Editing a helical minibinder against a RelE/ParE family toxin

The starting design is a 72-residue minibinder that lays its second helix across the strands and neighbouring loops of a type II toxin-antitoxin system RelE/ParE family toxin from the Parcubacteria group, with its third helix reaching one of those loops. All structures and effects on binding here come from evaluating computer models, and none has been measured.

Target sequence: MIHYSIHFTKRSEDDAVRLDSSILKRISVAIETKLSVDPVRFGKPLGYSLRYVRTLRIGDWRVLYQISRTTVIILTIRHRREGYGDLS

Starting binder: MTKEETLAVVDEMARRARELARKARSKEKKKRVDELQIYIYGLRAPVNRPNPDPETVRQYRKDIEAQLKALA

Structure prediction before any mutation:
Amino acid sequence: MIHYSIHFTKRSEDDAVRLDSSILKRISVAIETKLSVDPVRFGKPLGYSLRYVRTLRIGDWRVLYQISRTTVIILTIRHRREGYGDLS
Amino acid sequence: MTKEETLAVVDEMARRARELARKARSKEKKKRVDELQIYIYGLRAPVNRPNPDPETVRQYRKDIEAQLKALA
Repeated sequence: MIHYSIHFTKRSEDDAVRLDSSILKRISVAIETKLSVDPVRFGKPLGYSLRYVRTLRIGDWRVLYQISRTTVIILTIRHRREGYGDLS
Repeated sequence: MTKEETLAVVDEMARRARELARKARSKEKKKRVDELQIYIYGLRAPVNRPNPDPETVRQYRKDIEAQLKALA
């Protein structure tokens, strides 16, 4: 059984500071219960060909991360409508 | 590649992606360029210190450069 340590980049730390405390708690719990346990199973690749960046969806939020050996590197935390075009 | 060469490669890709982001007009292209910037950031964001890993850069460089060309 592999247990993954979690590393937040400076960008993801800055993203987290801007979150409401209840949203941050939900995201923190999801990272700890899902990504630290099985980051391959619980997340999906962000794109088709560059599969090393992965995403975990928590409600309207996405955690973008990559896996390096036994470390999950949290790259950025985004609202679905931030950083991605929203087709309305 | 040396550590210095690897960093130069990643920084040049980041520079090219920033230029594409400035020029992108459609929502679709902006989204694709934003995702490409995240991929490049992932190469630069190593554990504990911001040093790109030469092996990882070698593994993904071709694909990132192909996307930079396609979005130019």

On the binder's second helix, Asp34 forms a salt bridge with target Arg78, Glu35 rests against target Leu46, and Ile38 covers target Leu46 and Leu64. Binder Tyr39 lies among target Leu46, Leu50, Tyr52 and Val53, while binder Tyr41 meets target Thr9, Arg11 and Leu75. From the binder's third helix, Tyr60 and Asp63 touch target Tyr52 and Leu50, respectively. Every edit is to the binder and is judged against the parent, the best design up to that point.

Trial 1 combines D34S and L43V on the second helix. Asp34 pairs with target Arg78, and Leu43 only grazes target Tyr52. The variant is expected to be a much weaker binder, and the parent stays. No reliable bound arrangement emerges, so there are no new contacts to read. Either the lost charge or valine's poorer fit in a helix could contribute, but this trial cannot separate them.

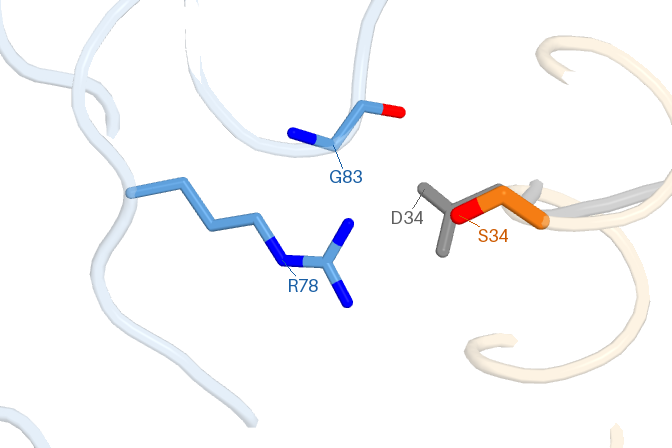
D34S near target Arg78 and Gly83, with the variant overlaid on the parent's pose, the old side chain gray, the new one orange and target residues blue. These views use one predicted model apiece and draw its polar contacts as dashes; a bond that most other predictions lack is treated as absent in the text.

Trial 2 pairs K27R on the second helix with Q67N on the third. Lys27 has no consistent partner, and Gln67 brushes target Ser49 and Leu50. Together the edits are predicted to strengthen binding, and both are carried forward. Arg27 lightly touches target Tyr84, and Asn67 hydrogen bonds to the backbone of target Tyr48. The binder also shifts, bringing its Arg32 against target Tyr48, its Glu35 into a salt bridge with target Arg62 and its Ile38 onto target Thr76, while Tyr39 and Asp63 give up some contacts. A better grip around target Tyr48 is a plausible reason, though neither edit can take the credit alone.

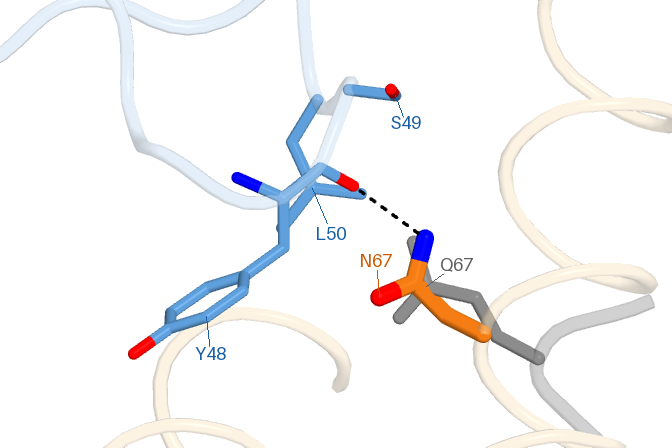
Q67N beside target Tyr48, Ser49 and Leu50.

Trial 3 is R32L, at the second-helix arginine now lying against target Tyr48. It underperforms in silico and is dropped. Leu32 finds no lasting contact, and binder Asn67 trades its bond to the backbone of target Tyr48 for one to target Ser49. Arginine's long chain and flat, charged tip suit an aromatic ring, and leucine probably cannot reproduce that fit.

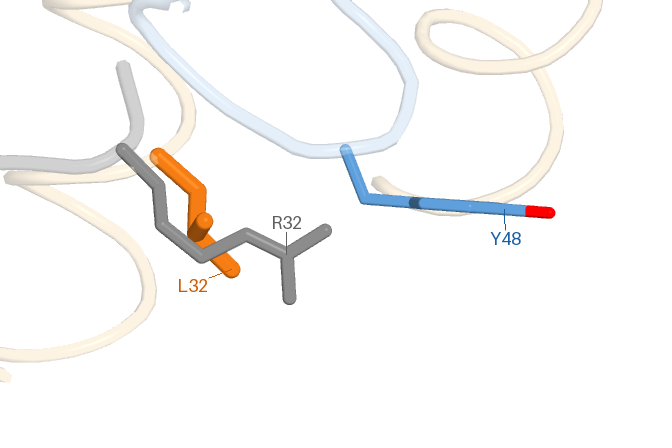
R32L next to target Tyr48.

In trial 4, Y60T replaces a third-helix tyrosine that leans on target Tyr52 and hydrogen bonds to target Gln66. The edit is predicted to weaken binding greatly and is not kept. The model cannot place this variant with any certainty. Threonine has a hydroxyl too, but it is presumably too short to span those two partners and offers no ring to set against the target's tyrosine.

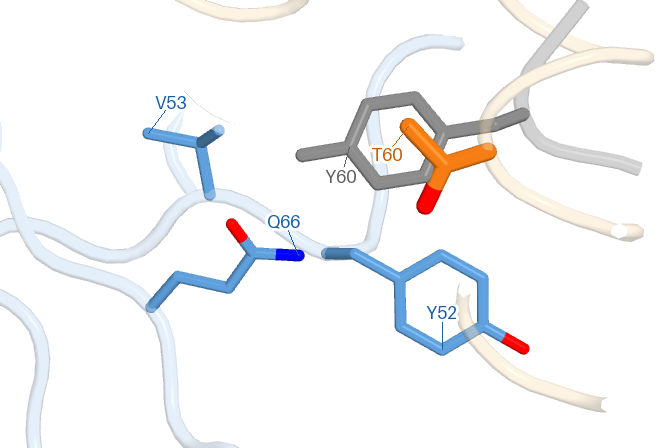
Y60T with target Tyr52, Val53 and Gln66.

Trial 5, Y39F, removes just a hydroxyl. In the parent, Tyr39 nestles against target Leu50, Tyr52 and Val53 and hydrogen bonds to the backbone of target Arg51 and Tyr52. A much weaker binder is expected, so tyrosine stays. The variant has no dependable docked position. Since phenylalanine retains the ring, the hydroxyl appears essential, perhaps because it satisfies backbone groups in a loop that the binder shields from water.

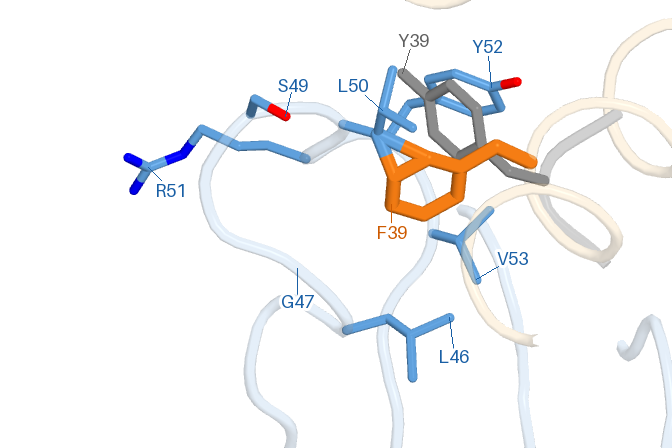
Y39F along the target stretch from Leu46 to Val53.

Trial 6 makes K30R, where the second-helix lysine rests against target Leu87. This is predicted to weaken binding, and the parent is unchanged. Arg30 holds no regular contact. Binder Tyr41 gains a bond to the backbone of target Arg11, but the salt bridge from binder Glu35 to target Arg62 disappears, as does binder Tyr39's bond to the backbone of target Arg51. With the charge unchanged, the bulkier tip may be disturbing how the helix sits.

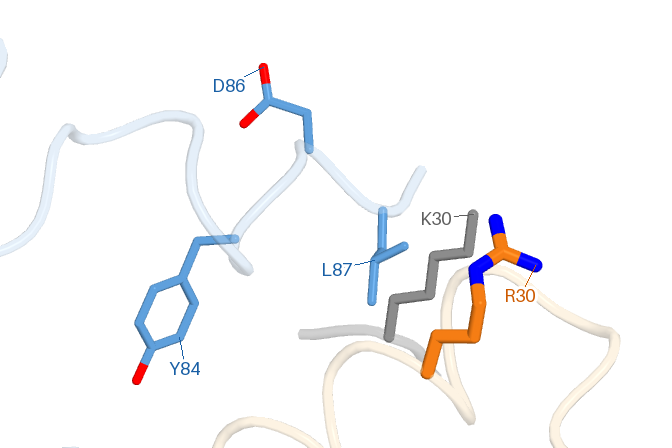
K30R near target Tyr84, Asp86 and Leu87.

Trial 7, E35D, shortens the acid that touches target Leu46 and pairs with target Arg62. It outperforms in silico and becomes the parent. Asp35 keeps both interactions. Elsewhere, binder Glu28 gains a hydrogen bond to target Tyr48 and binder Asn67 settles against target Leu50, although binder Lys31 comes near the similarly charged target Arg62. The shorter side chain may let the helix seat more snugly.

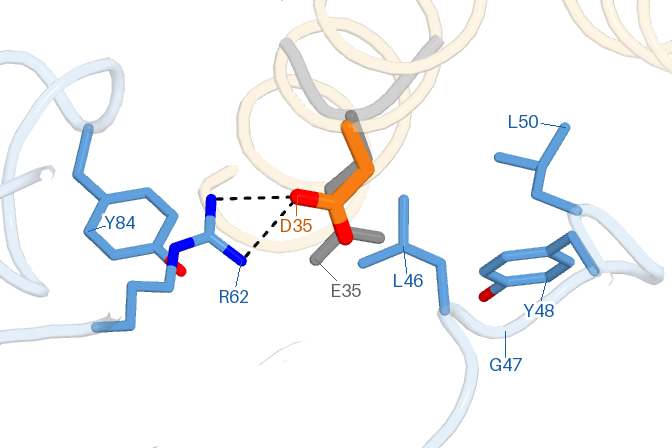
E35D among target Leu46, Tyr48, Leu50, Arg62 and Tyr84.

Trial 8 tries D34S alone, on a parent whose Asp34 forms salt bridges with target Arg62 and Arg78. Predicted binding is about the same, so the edit is not adopted. Ser34 hydrogen bonds to target Arg78 and the backbone of target Gly83 and touches target Tyr84, while binder Asp35 picks up a salt bridge to target Arg78. These replacements seem to compensate for the missing charge. That casts suspicion on L43V in trial 1, but the parent was different then, so the case is unproven.

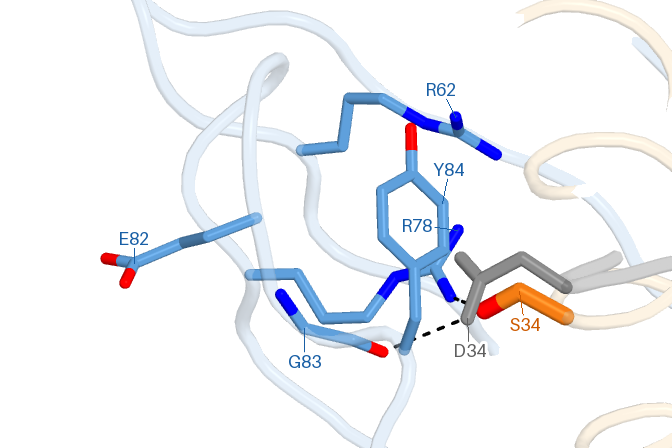
D34S with target Arg62, Arg78, Gly83 and Tyr84.

Trial 9 is K31R, at the lysine that sits close to target Arg62. The variant performs on a par with the parent in silico, and lysine stays. Arg31 leaves a positive charge in the same neighbourhood, so any repulsion probably persists. A new contact between binder Ile38 and target Leu75 brings no evident benefit.

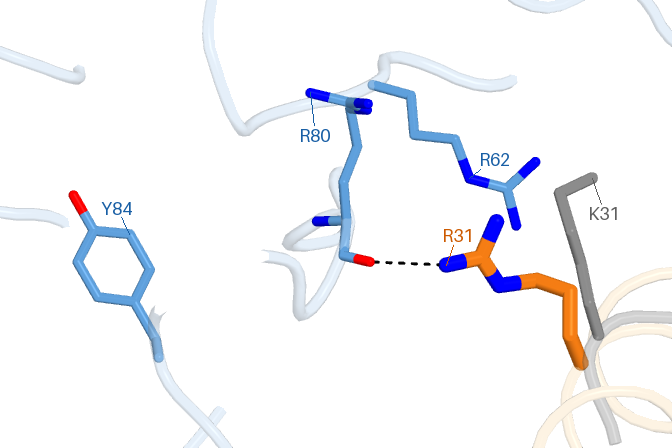
K31R near target Arg62, Arg80 and Tyr84.

In trial 10, D63A changes a third-helix aspartate that now forms a salt bridge with target Arg51. The result is expected to be a far weaker binder and is discarded. Ala63 merely skims target Ser49 and Leu50, and binder Gln59 loses its contact with target Arg51 too. The acid likely holds that arginine against the third helix, which a methyl group cannot do.

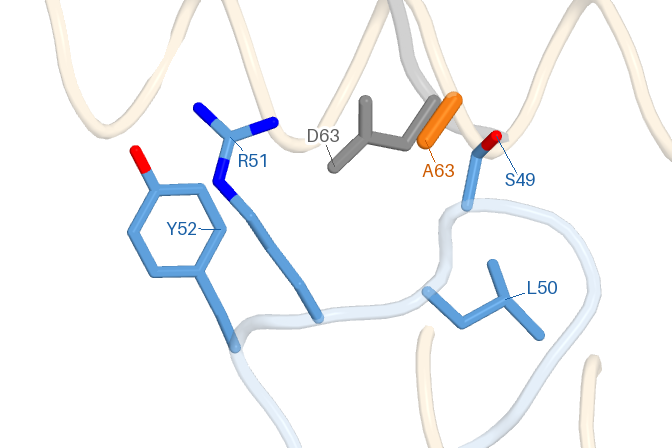
D63A facing target Ser49, Leu50, Arg51 and Tyr52.

Trial 11 makes Y39R, at the tyrosine lodged against target Leu50, Tyr52 and Val53 and bonded to the backbone of target Tyr52. A large loss of binding is predicted, and the edit is dropped. No trustworthy complex is found. Arginine can donate hydrogen bonds, but it would put a flexible, charged group into a largely hydrophobic site. Taken with Y39F, this suggests that the site needs the ring and hydroxyl together.

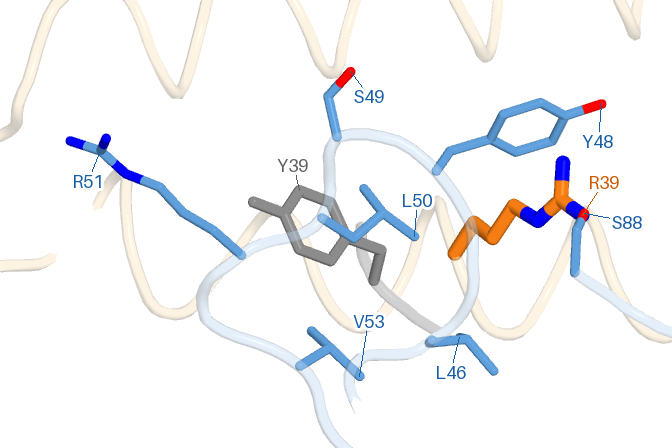
Y39R with target Leu46, Tyr48, Leu50, Arg51 and Val53.

Trial 12, R32Q, puts a neutral amide in place of the arginine lying on target Tyr48. It is expected to be a weaker binder and is set aside. Gln32 makes no persistent contact. Binder Glu28 loses its bond to target Tyr48 and binder Asn67 leaves target Leu50, although binder Thr56 reaches target Tyr52. Polarity alone seems insufficient to replace arginine here.

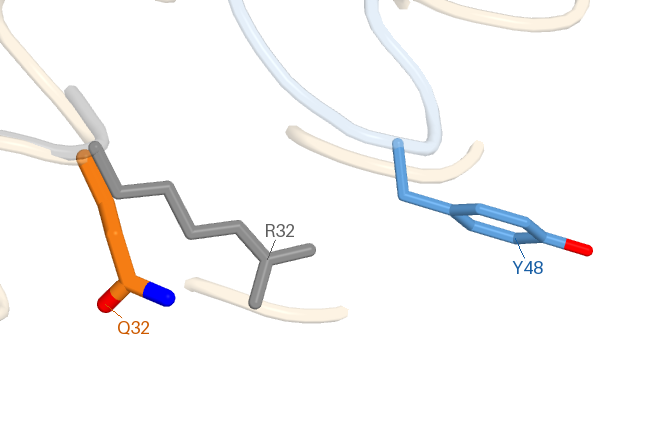
R32Q next to target Tyr48.

Trial 13 swaps the same arginine, still against target Tyr48, for a long nonpolar residue with R32M. The variant underperforms by a wide margin in silico, so Arg32 remains. Met32 does not engage the target, and binder Glu28 and Asn67 both lose their hydrogen bonds to target Tyr48. As leucine, glutamine and methionine all fall short, arginine's charged tip probably steadies that ring and the interactions around it.

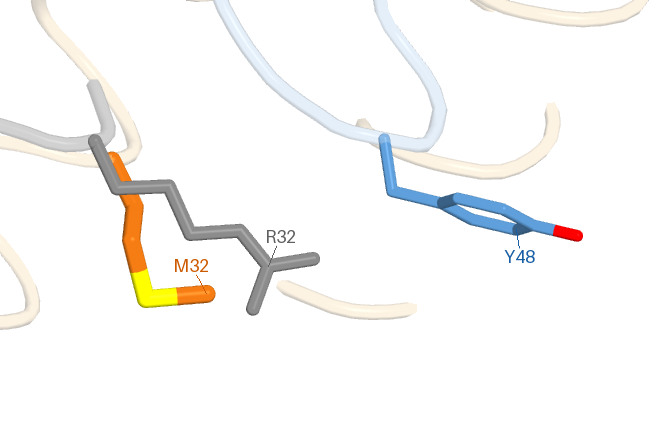
R32M next to target Tyr48.

Trial 14 is D35A, at the aspartate that contacts target Leu46 and pairs with target Arg62. Predicted binding is essentially unchanged, and the parent is retained. Ala35 touches target Leu46 and Tyr48, and binder Lys31 no longer sits close to target Arg62. Extra packing and less repulsion may offset the lost salt bridge. Alongside E35D, this suggests that compactness matters more than charge at this position.

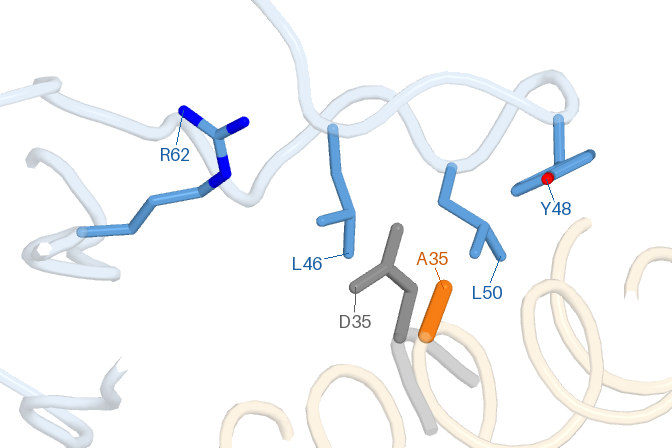
D35A with target Leu46, Tyr48, Leu50 and Arg62.

Trial 15 introduces Q59F on the third helix, where the glutamine lies against target Arg51 and Tyr52. The edit is predicted to weaken binding sharply and goes no further. The binder's placement becomes uncertain, leaving no contacts to explain the loss. One possibility is that a rigid ring crowds a loop that the slimmer, polar glutamine accommodates.

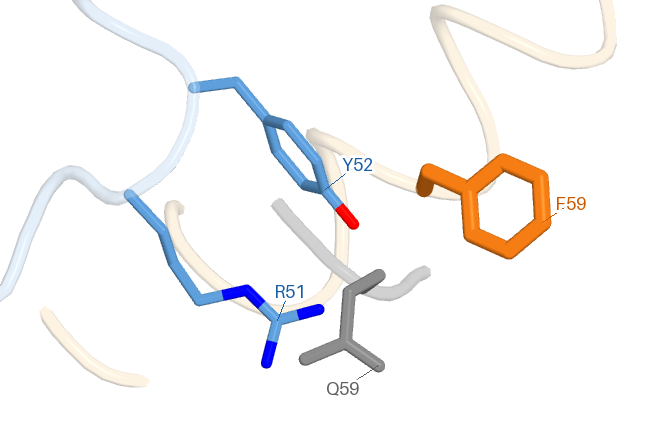
Q59F beside target Arg51 and Tyr52.

Trial 16 combines R32Q and D34T. Arg32 rests on target Tyr48, and Asp34 pairs with target Arg62 and Arg78. The pair underperforms in silico, and neither edit is kept. The binder shifts, Gln32 has no stable partner, and Thr34 only grazes target Arg78, Gly83, Tyr84 and Leu87. Binder Glu28 again loses its bond to target Tyr48. R32Q alone gives a similar predicted loss, so the threonine need not be responsible.

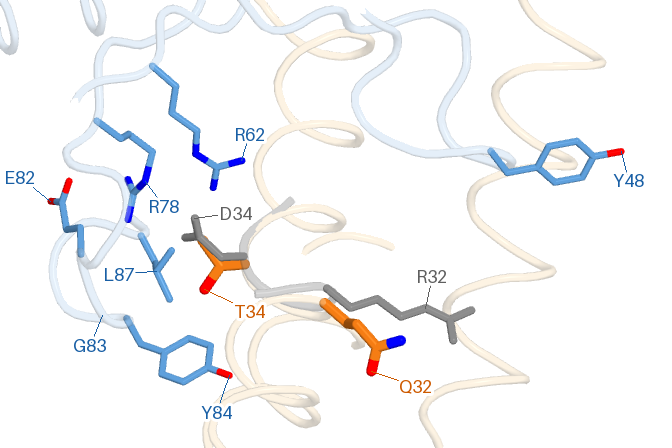
D34T and R32Q with target Tyr48, Arg62, Arg78 and Tyr84.

Trial 17 makes D35N and Y39L. Asp35 meets target Leu46 and Arg62, while Tyr39 fills the site formed by target Leu50, Tyr52 and Val53 and bonds to the loop's backbone. This variant is expected to be a much weaker binder, so the parent stands. It has no convincing bound model. Y39L is the likelier cause, given that position 35 tolerates losing its charge and the other Tyr39 replacements fare badly, but the edits are not separated here.

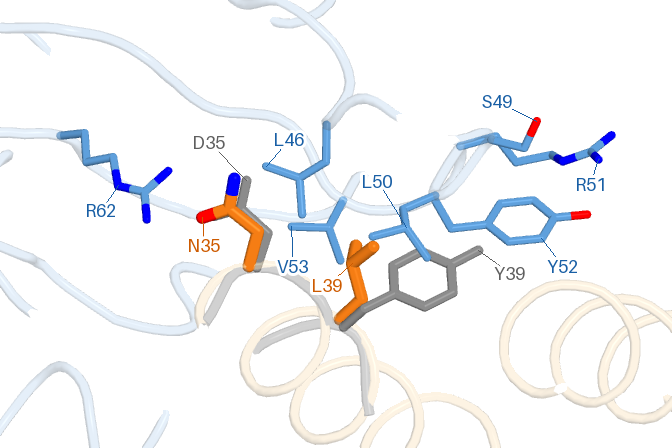
Y39L and D35N overlaid on the parent's pose, with target Leu46, Leu50, Tyr52, Val53 and Arg62.

Trial 18, P46F, replaces a proline late in the binder's second helix that lightly touches target Gln66. It is predicted to strengthen binding greatly and becomes the parent. Phe46 itself only brushes target Gln66 and Ser68, so its contacts hardly explain the gain. Nearby, binder Arg49 moves away from the like charge of target Arg69 and lies against target Ile73, and binder Thr56 meets target Tyr52. Proline constrains the backbone and cannot donate a helical hydrogen bond, so replacing it may let the helix end and the following loop sit better.

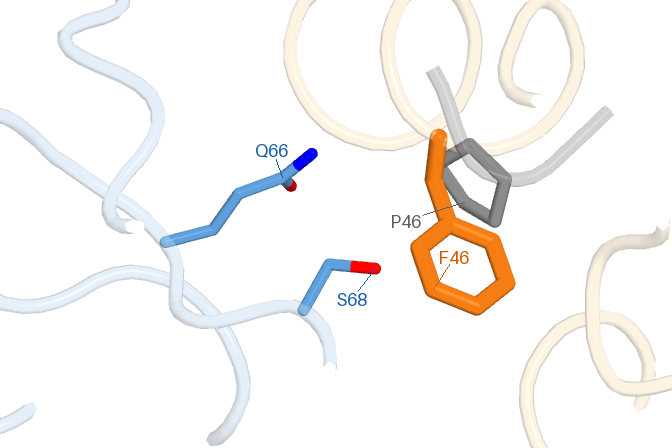
P46F near target Gln66 and Ser68.

Trial 19 is K30A, at a lysine that now rests against target Tyr84. It roughly matches the parent in silico and is not carried forward. Ala30 retains that contact, which suggests that lysine's charged end contributes little. The position seems to accept a smaller residue more readily than the bulkier arginine tried earlier.

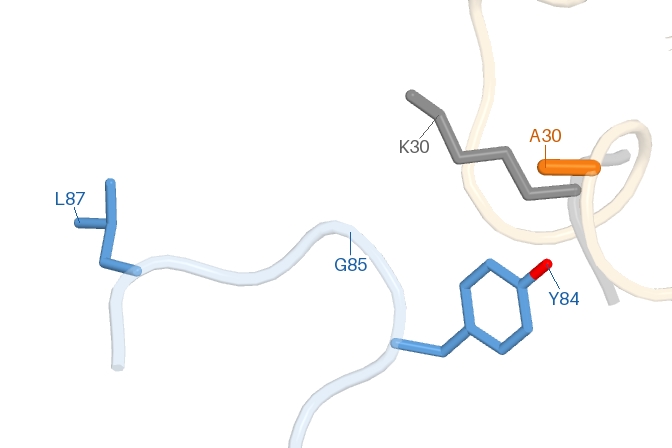
K30A near target Tyr84, Gly85 and Leu87.

The best design overall is the one from trial 18, carrying K27R, E35D, P46F and Q67N. Its interface is modelled with confidence, and it is expected to be a much stronger binder than the starting design.

Final binder: MTKEETLAVVDEMARRARELARKARSREKKKRVDDLQIYIYGLRAFVNRPNPDPETVRQYRKDIEANLKALA

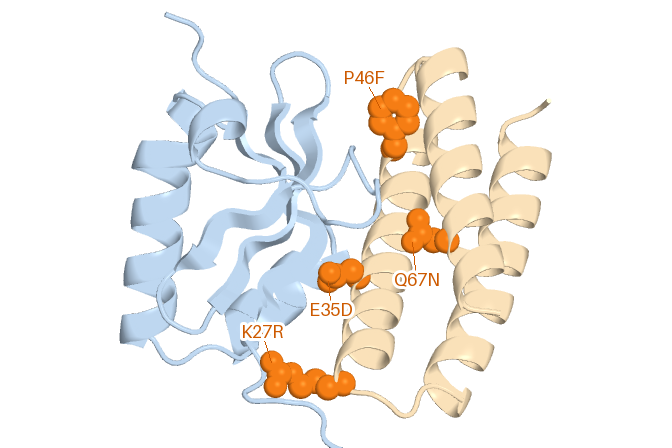
The whole final complex, with the target pale blue, the binder pale orange and side chains that differ from the start as orange spheres.

For this target, the predictions favor a close hold on the loop from Leu46 to Val53. On the binder, that means tyrosine at 39 for both packing and backbone hydrogen bonds, tyrosine at 60 to span target Tyr52 and Gln66, arginine at 32 against target Tyr48, and aspartate at 63 opposite target Arg51. Binder Asn67 also bonds to this loop, though it is only tested together with Arg27. Binder Ile38 and Tyr41 cover the neighbouring strands and the surface around target Thr9, but are never edited.

Near target Arg62 and Arg78, the predictions favor compact side chains, with aspartate or serine at binder position 34 and aspartate or alanine at 35. Each acid is dispensable singly, but the two are never removed together. Phenylalanine is strongly preferred to proline at binder position 46. The changes to avoid are replacing Tyr39 or Arg32, shrinking Tyr60, removing the acid at 63, and placing phenylalanine at 59 or arginine at 30.